The target is a winged helix-turn-helix domain-containing protein from Microbacteriaceae, possibly just one domain of it. The site is a helical surface where hydrophobic side chains lie alongside threonines and charged residues.

Target sequence: MHDAISGTSRLITLRFLLENPGSTRTQLVEGSGLTPSTARIVLRELEELGYVEADVTGDRNGRPVHYAARRDVLTDDLTAFVAWMLR

The starting design, a 92-residue helical minibinder: SDPELDALLRKFVSNMRELVKSGEISDDMMLKIIITMLEIFFEGQENGIPIDETKAIIKSEVMADVRAEGLNEDKVAEGIQPLLDAMEELSQ

This is the structural model for those sequences.
């Protein structure tokens, strides 16, 4: 069994959201070439670590989630970020 | 937890923060440099490119970005060396 999450997938997602704040998962998939399942997994990882924030106040039944990269978190804890990426 | 790798990463981050504090690069430029270095590293690993060649490509791309902004190439080149050393360690 192969896990599909690579450092490249994480960087693709992070760069996309730095360049396109407020994008949905669908926009990420269409713009990056990641599979929908990889995009979902990576977005969850980045959100759990605090590197990406999601619009949590939207009506979930009728509206997609919008994501943005947290530049302040990335710059505040650069050592941890770089170490995590190099895993 | 590799103590040598940790030391190289701490030195790299310290260098980057000092370049920002001294005004040699902005926070945005620091992030761009880091992401550029990591992208080229992972691409090289995925394509089986020898680490010495990958490091040369990283230096060339980062210096092109630095030059385009009119920034001090020598100081940035010195500043990124510990991350290049860490990447070589990881490729061993």
């Amino acid at each position: 069994m192969h896990d599909a999450i690579s450092g490249t997938s994480r960087l693709i997602t992070l760069r996309f959201l730095l360049e396109n704040p407020g994008s949905t998962r669908t926009q990420l998939v269409e713009g990056s070439g990641l599979t929908p399942s990889t995009a979902r997994i990576v977005l969850r990882e980045l959100e759990e670590l605090g590197y990406v924030e999601a619009d949590v106040t939207g009506d979930r039944n009728g509206r997609p989630v919008h994501y943005a990269a947290r530049r302040d978190v990335l710059t505040d804890d650069l050592t941890a970020f770089v170490a995590w990426m190099l895993r | 937890s590799d103590p040598e790798l940790d030391a190289l990463l701490r030195k790299f981050v310290s260098n980057m923060r000092e370049l920002v504090k001294s005004g040699e690069i902005s926070d945005d430029m620091m992030l761009k440099i880091i992401i550029t270095m990591l992208e080229i590293f992972f691409e090289g690993q995925e394509n089986g490119i020898p680490i010495d060649e990958t490091k040369a490509i990283i230096k060339s791309e980062v210096m092109a970005d630095v030059r385009a902004e009119g920034l001090n190439e020598d100081k940035v080149a010195e500043g990124i060396q510990p991350l290049l050393d860490a990447m070589e360690e990881l490729s061993q």

The binder's second helix makes most of the contacts, running past target L11, L78, M85 and L86 and forming salt bridges with target R15 and R71. All structures here are computed, so every effect on binding is a prediction, not a measurement.

What does K21A do in the binder's first helix?

Prediction: The change is neutral for predicted binding. Neither lysine nor alanine makes a lasting contact with the target, which probably explains why the charge is dispensable. The starting sequence remains the working design.

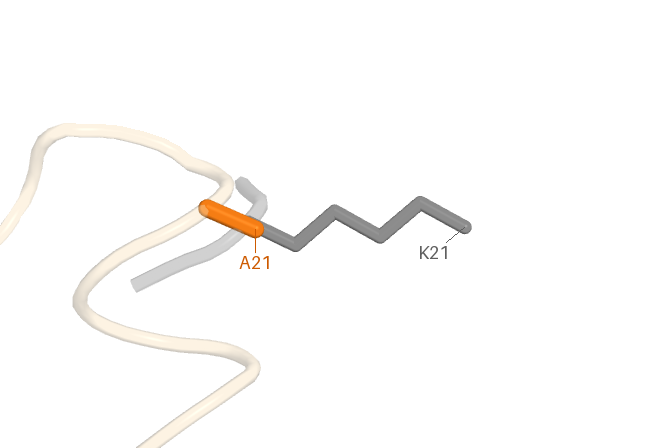
Binder change K21A, with the old side chain in gray and the new in orange; target residues, blue in close-ups, are too distant to appear. Each close-up shows one of several predicted models, with close polar atoms joined by dashes; the text follows the consensus of the predictions, so the two can differ.

What about I34T, in the second helix?

Prediction: I34T is predicted to strengthen binding and joins the working design. The smaller, more polar threonine rests against target L78, as isoleucine did. Nearby, binder L38 picks up target F81 while binder F42 lets go of target L86. The helix may settle differently, but the contacts offer no clear explanation.

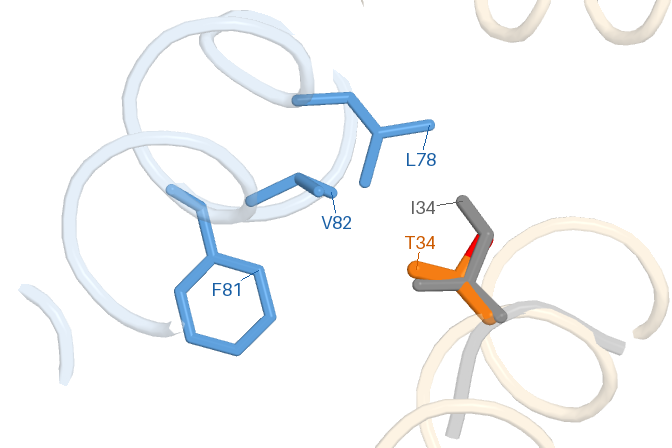
Binder change I34T beside target L78, F81 and V82.

How does E46Y fare, farther along that helix?

Prediction: Predicted binding is unchanged, so glutamate stays. Its hydrogen bond to target T8 disappears, and tyrosine finds no steady partner, suggesting that this bond contributes little.

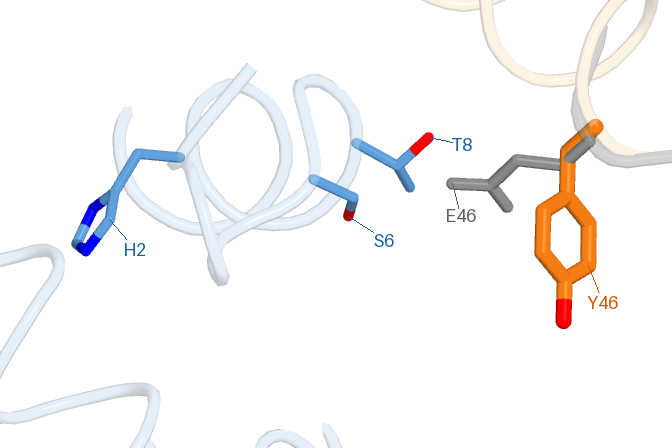
Binder change E46Y with target H2, S6 and T8.

What happens with L31K, early in the second helix?

Prediction: This step brings a large predicted loss and is dropped. Leucine nestles among target L18, R71, L74 and T75. The lysine variant cannot be placed on the target reliably, so its contacts are unknown, but burying a charge among those leucines would probably be costly.

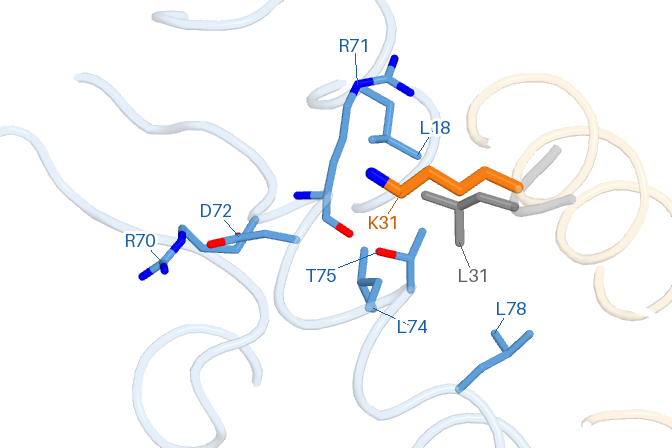
Binder change L31K, overlaid on the earlier design's pose, near target L18, R71, L74 and T75.

Does F42Y, in the second helix, make a difference?

Prediction: It is predicted to be neutral, and phenylalanine remains. Both rings lie against target G7, L11 and M85. Tyrosine adds a hydrogen bond to the M85 backbone, which may only repay the cost of taking its hydroxyl out of water.

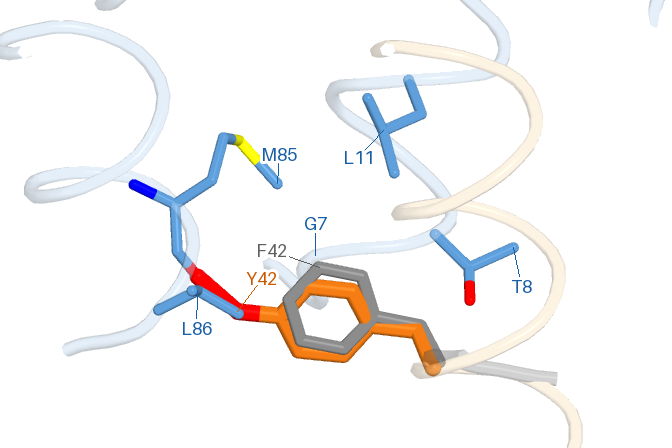
Binder change F42Y among target G7, T8, L11, M85 and L86.

How does the first helix respond to V13M?

Prediction: The variant is predicted to bind more weakly and is set aside. Methionine touches target L78 and T79 just as valine does, but binder L38 loses target F81. The longer side chain may nudge the helices away from their earlier fit.

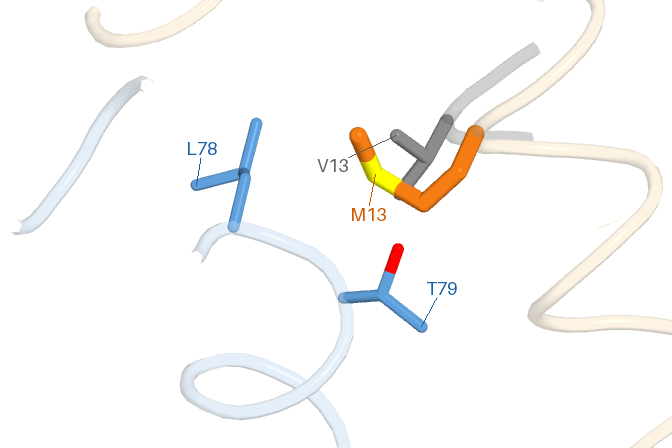
Binder change V13M next to target L78 and T79.

What follows from M30K, in the second helix?

Prediction: Predicted binding is sharply reduced, so methionine stays. Lysine still reaches target T75 and L78, but binder R17 loses its hydrogen bonds to the backbone of target T75 and D76. A positive charge plausibly suits this hydrophobic contact poorly and may also repel the arginine.

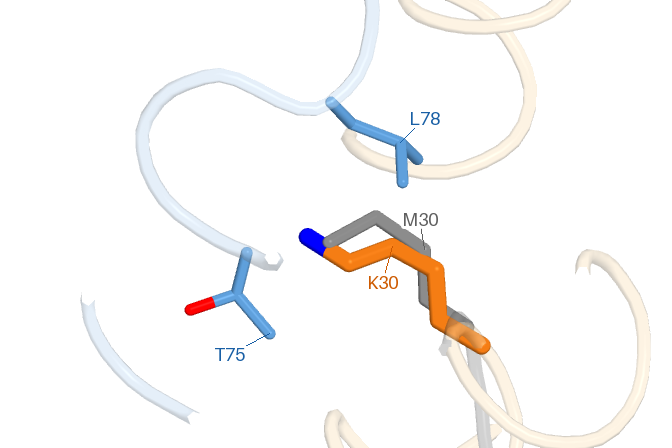
Binder change M30K facing target T75 and L78.

And M30N+E46N, both in the second helix?

Prediction: The pair is predicted to weaken binding and is not kept. Binder N30 only grazes target L78, where methionine packed against both T75 and L78. Binder N46 trades the hydrogen bond to target T8 for a faint touch, and binder L38 loses target F81. Lost packing at position 30 would fit the earlier steps, though neither change is tested alone.

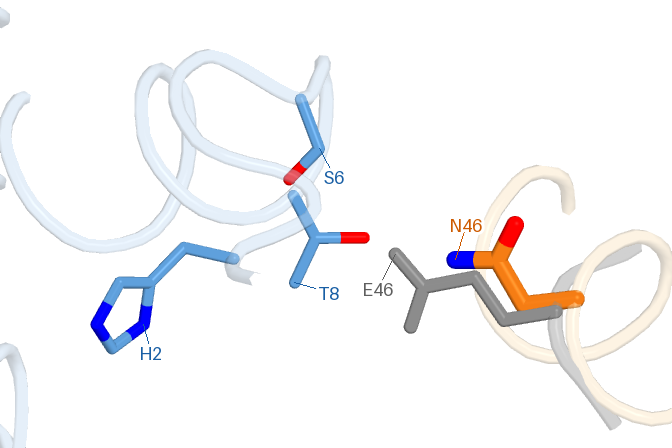
Binder change E46N with target H2, S6 and T8.

What do V66A+A86M do in the third and fourth helices?

Prediction: Together they give a predicted gain, and both enter the working design. Binder position 66 has no steady target contact before or after. At binder position 86, methionine reaches the target's L86, which alanine did not, and binder L9 adds target T79. A wider hydrophobic contact is a plausible reason, but the two changes cannot be credited separately.

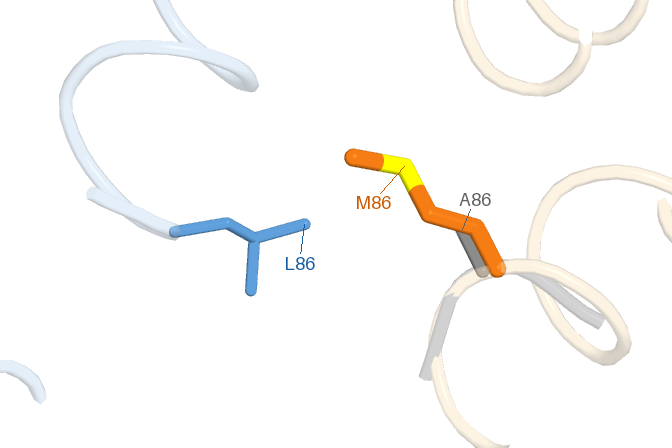
Binder change A86M beside the target's L86.

Where does L38Q, midway along the second helix, lead?

Prediction: It is predicted to be strongly deleterious, and leucine is retained. Leucine fits against target L11, F81, M85 and L86, whereas glutamine merely brushes these and V82. Binder F42 regains target L86, but a polar amide seems a poor match for so hydrophobic a patch.

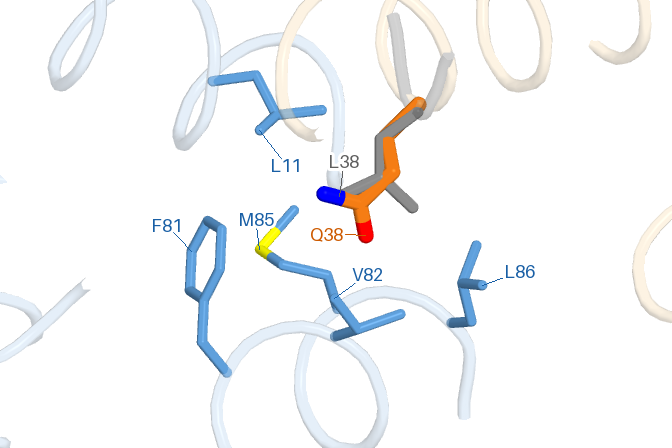
Binder change L38Q among target L11, F81, V82, M85 and L86.

What is the effect of E46A?

Prediction: Predicted binding holds level, and the working design stays as it is. Alanine gives up the hydrogen bond to target T8 and replaces it with nothing. As with tyrosine, that bond appears to be optional.

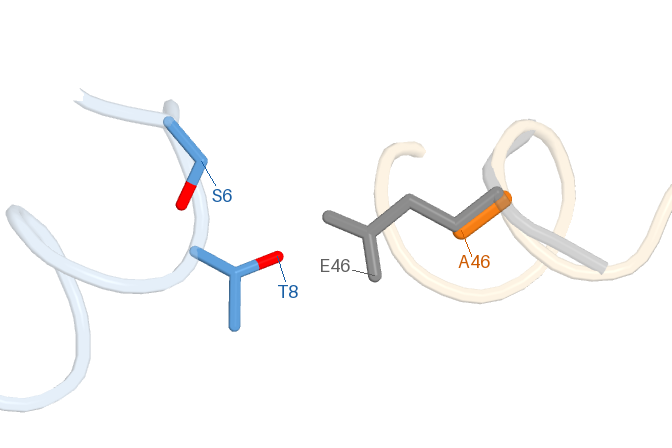
Binder change E46A near target S6 and T8.

How about D28L, near the start of the second helix?

Prediction: The variant is predicted to bind more tightly and becomes the working design. Aspartate formed a salt bridge with target R71, while leucine packs against both R71 and target L18. Binder D27, L31 and I35 gain contacts with target T75, R71 and R15, respectively, although binder L38 loses target F81. Arginine has a hydrocarbon stem, and covering it along with a neighboring leucine may be worth more than an exposed charge pair.

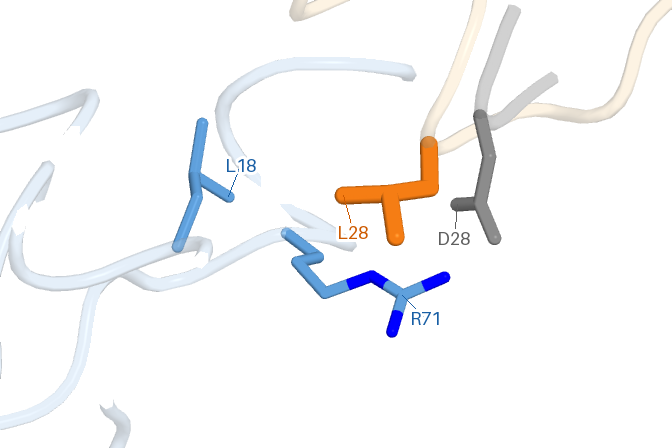
Binder change D28L alongside target L18 and R71.

What comes of F41T+M86F, in the second and fourth helices?

Prediction: The combination is predicted to be neutral and is not carried forward. Threonine loses the contact that binder F41 made with target L86, while the new phenylalanine touches that leucine as methionine did. Binder L90 also loses target L86, and binder K32 gains a salt bridge with target E19. These effects may cancel, or each may be small.

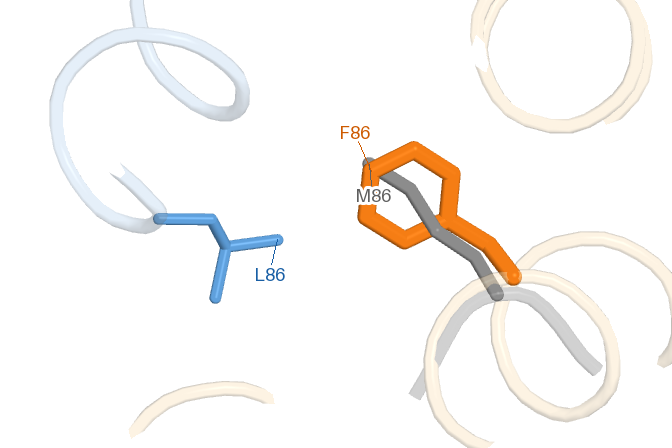
Binder change M86F beside the target's L86.

Does F42H shift the balance?

Prediction: There is no appreciable predicted gain or loss, so phenylalanine stays. In the current working design it touches target G7, L11, M85 and L86. Histidine keeps G7 and M85 and hydrogen bonds to the M85 backbone, while binder L38 recovers target F81. This position seems to accept rings of differing polarity.

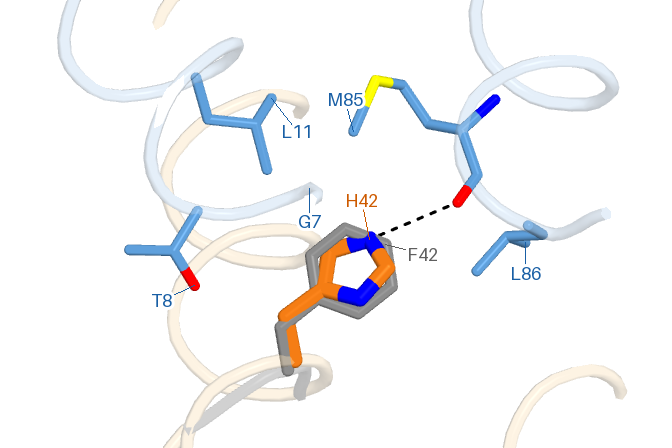
Binder change F42H among target G7, T8, L11, M85 and L86.

How does L31E play out?

Prediction: It is predicted to weaken binding greatly and is discarded. Glutamate makes a salt bridge with target R71 and a hydrogen bond to target T75, but abandons leucine's contacts with target L18 and L74. Elsewhere, binder L38 gains target F81 and binder F42 loses target L86. The new polar bonds apparently cannot replace the hydrophobic packing.

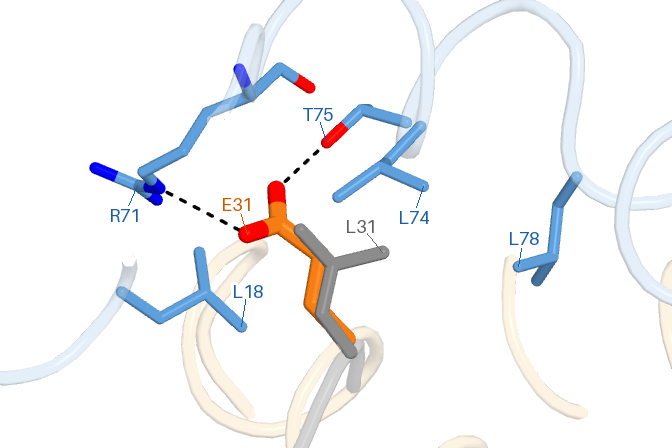
Binder change L31E with target L18, R71, L74, T75 and L78.

What does L38F bring?

Prediction: The result is a large predicted loss, so leucine remains. Phenylalanine keeps target M85 and L86 but exchanges L11 for V82. Binder F41 and F42 both lose target L86, and binder L9 loses target A83, although binder K32 pairs with target E19. The rigid ring is probably too bulky here and disturbs the surrounding fit.

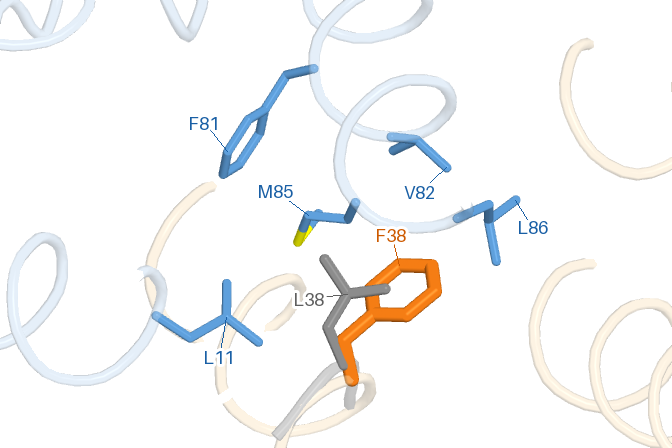
Binder change L38F among target L11, F81, V82, M85 and L86.

And what happens with L31G?

Prediction: Predicted binding is much reduced, and the change is dropped. Leucine's contacts with target L18, R71, L74 and T75 all vanish, while binder I35 picks up target L14. Glycine probably leaves a gap and may also loosen the helix.

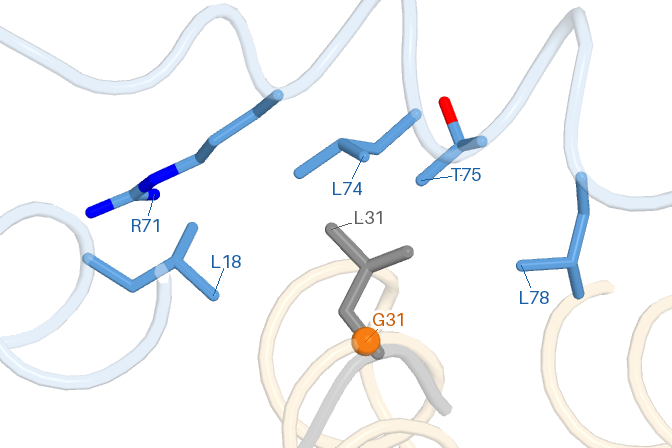
Binder change L31G with target L18, R71, L74, T75 and L78.

The best design overall carries D28L+I34T+V66A+A86M. It is predicted to bind far more tightly than the starting design, and its interface is modeled with confidence.

Final sequence: SDPELDALLRKFVSNMRELVKSGEISDLMMLKITITMLEIFFEGQENGIPIDETKAIIKSEVMADARAEGLNEDKVAEGIQPLLDMMEELSQ

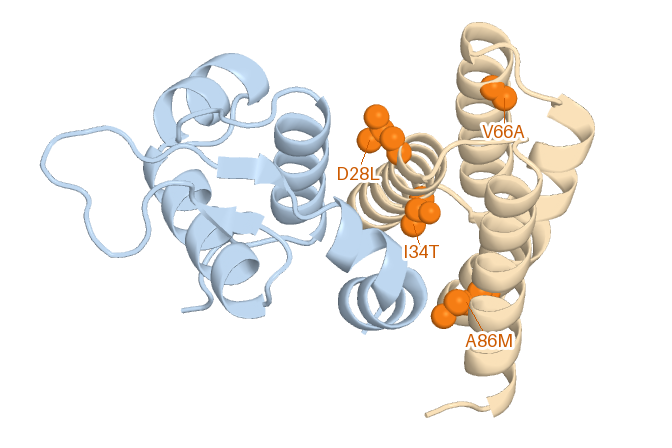
The final complex, with the target in pale blue, the binder in pale orange and side chains that differ from the start as orange spheres.

For this target, the predictions favor a closely fitted hydrophobic face on the binder's second helix. Leucine is preferred at binder position 31, against target L18 and L74, and at position 38, against target L11, M85 and L86. Around target L78, the favored binder residues are methionine at 30, threonine at 34 and a compact valine at 13. Leucine at binder position 28 extends the packing to target L18 and R71, while binder M86, favored in combination with A66, reaches target L86.

The final model also keeps binder R17 bonded to the target backbone and binder E39 paired with target R15, though neither is varied. Binder positions 21 and 46 tolerate the single changes tried, and position 42 accepts phenylalanine, tyrosine or histidine. The predictions argue against a charge or glycine at binder position 31, lysine at 30, methionine at 13, and either a polar amide or a bulky ring at 38. Above all, they disfavor giving up well-fitted hydrophobic packing for an extra hydrogen bond or salt bridge.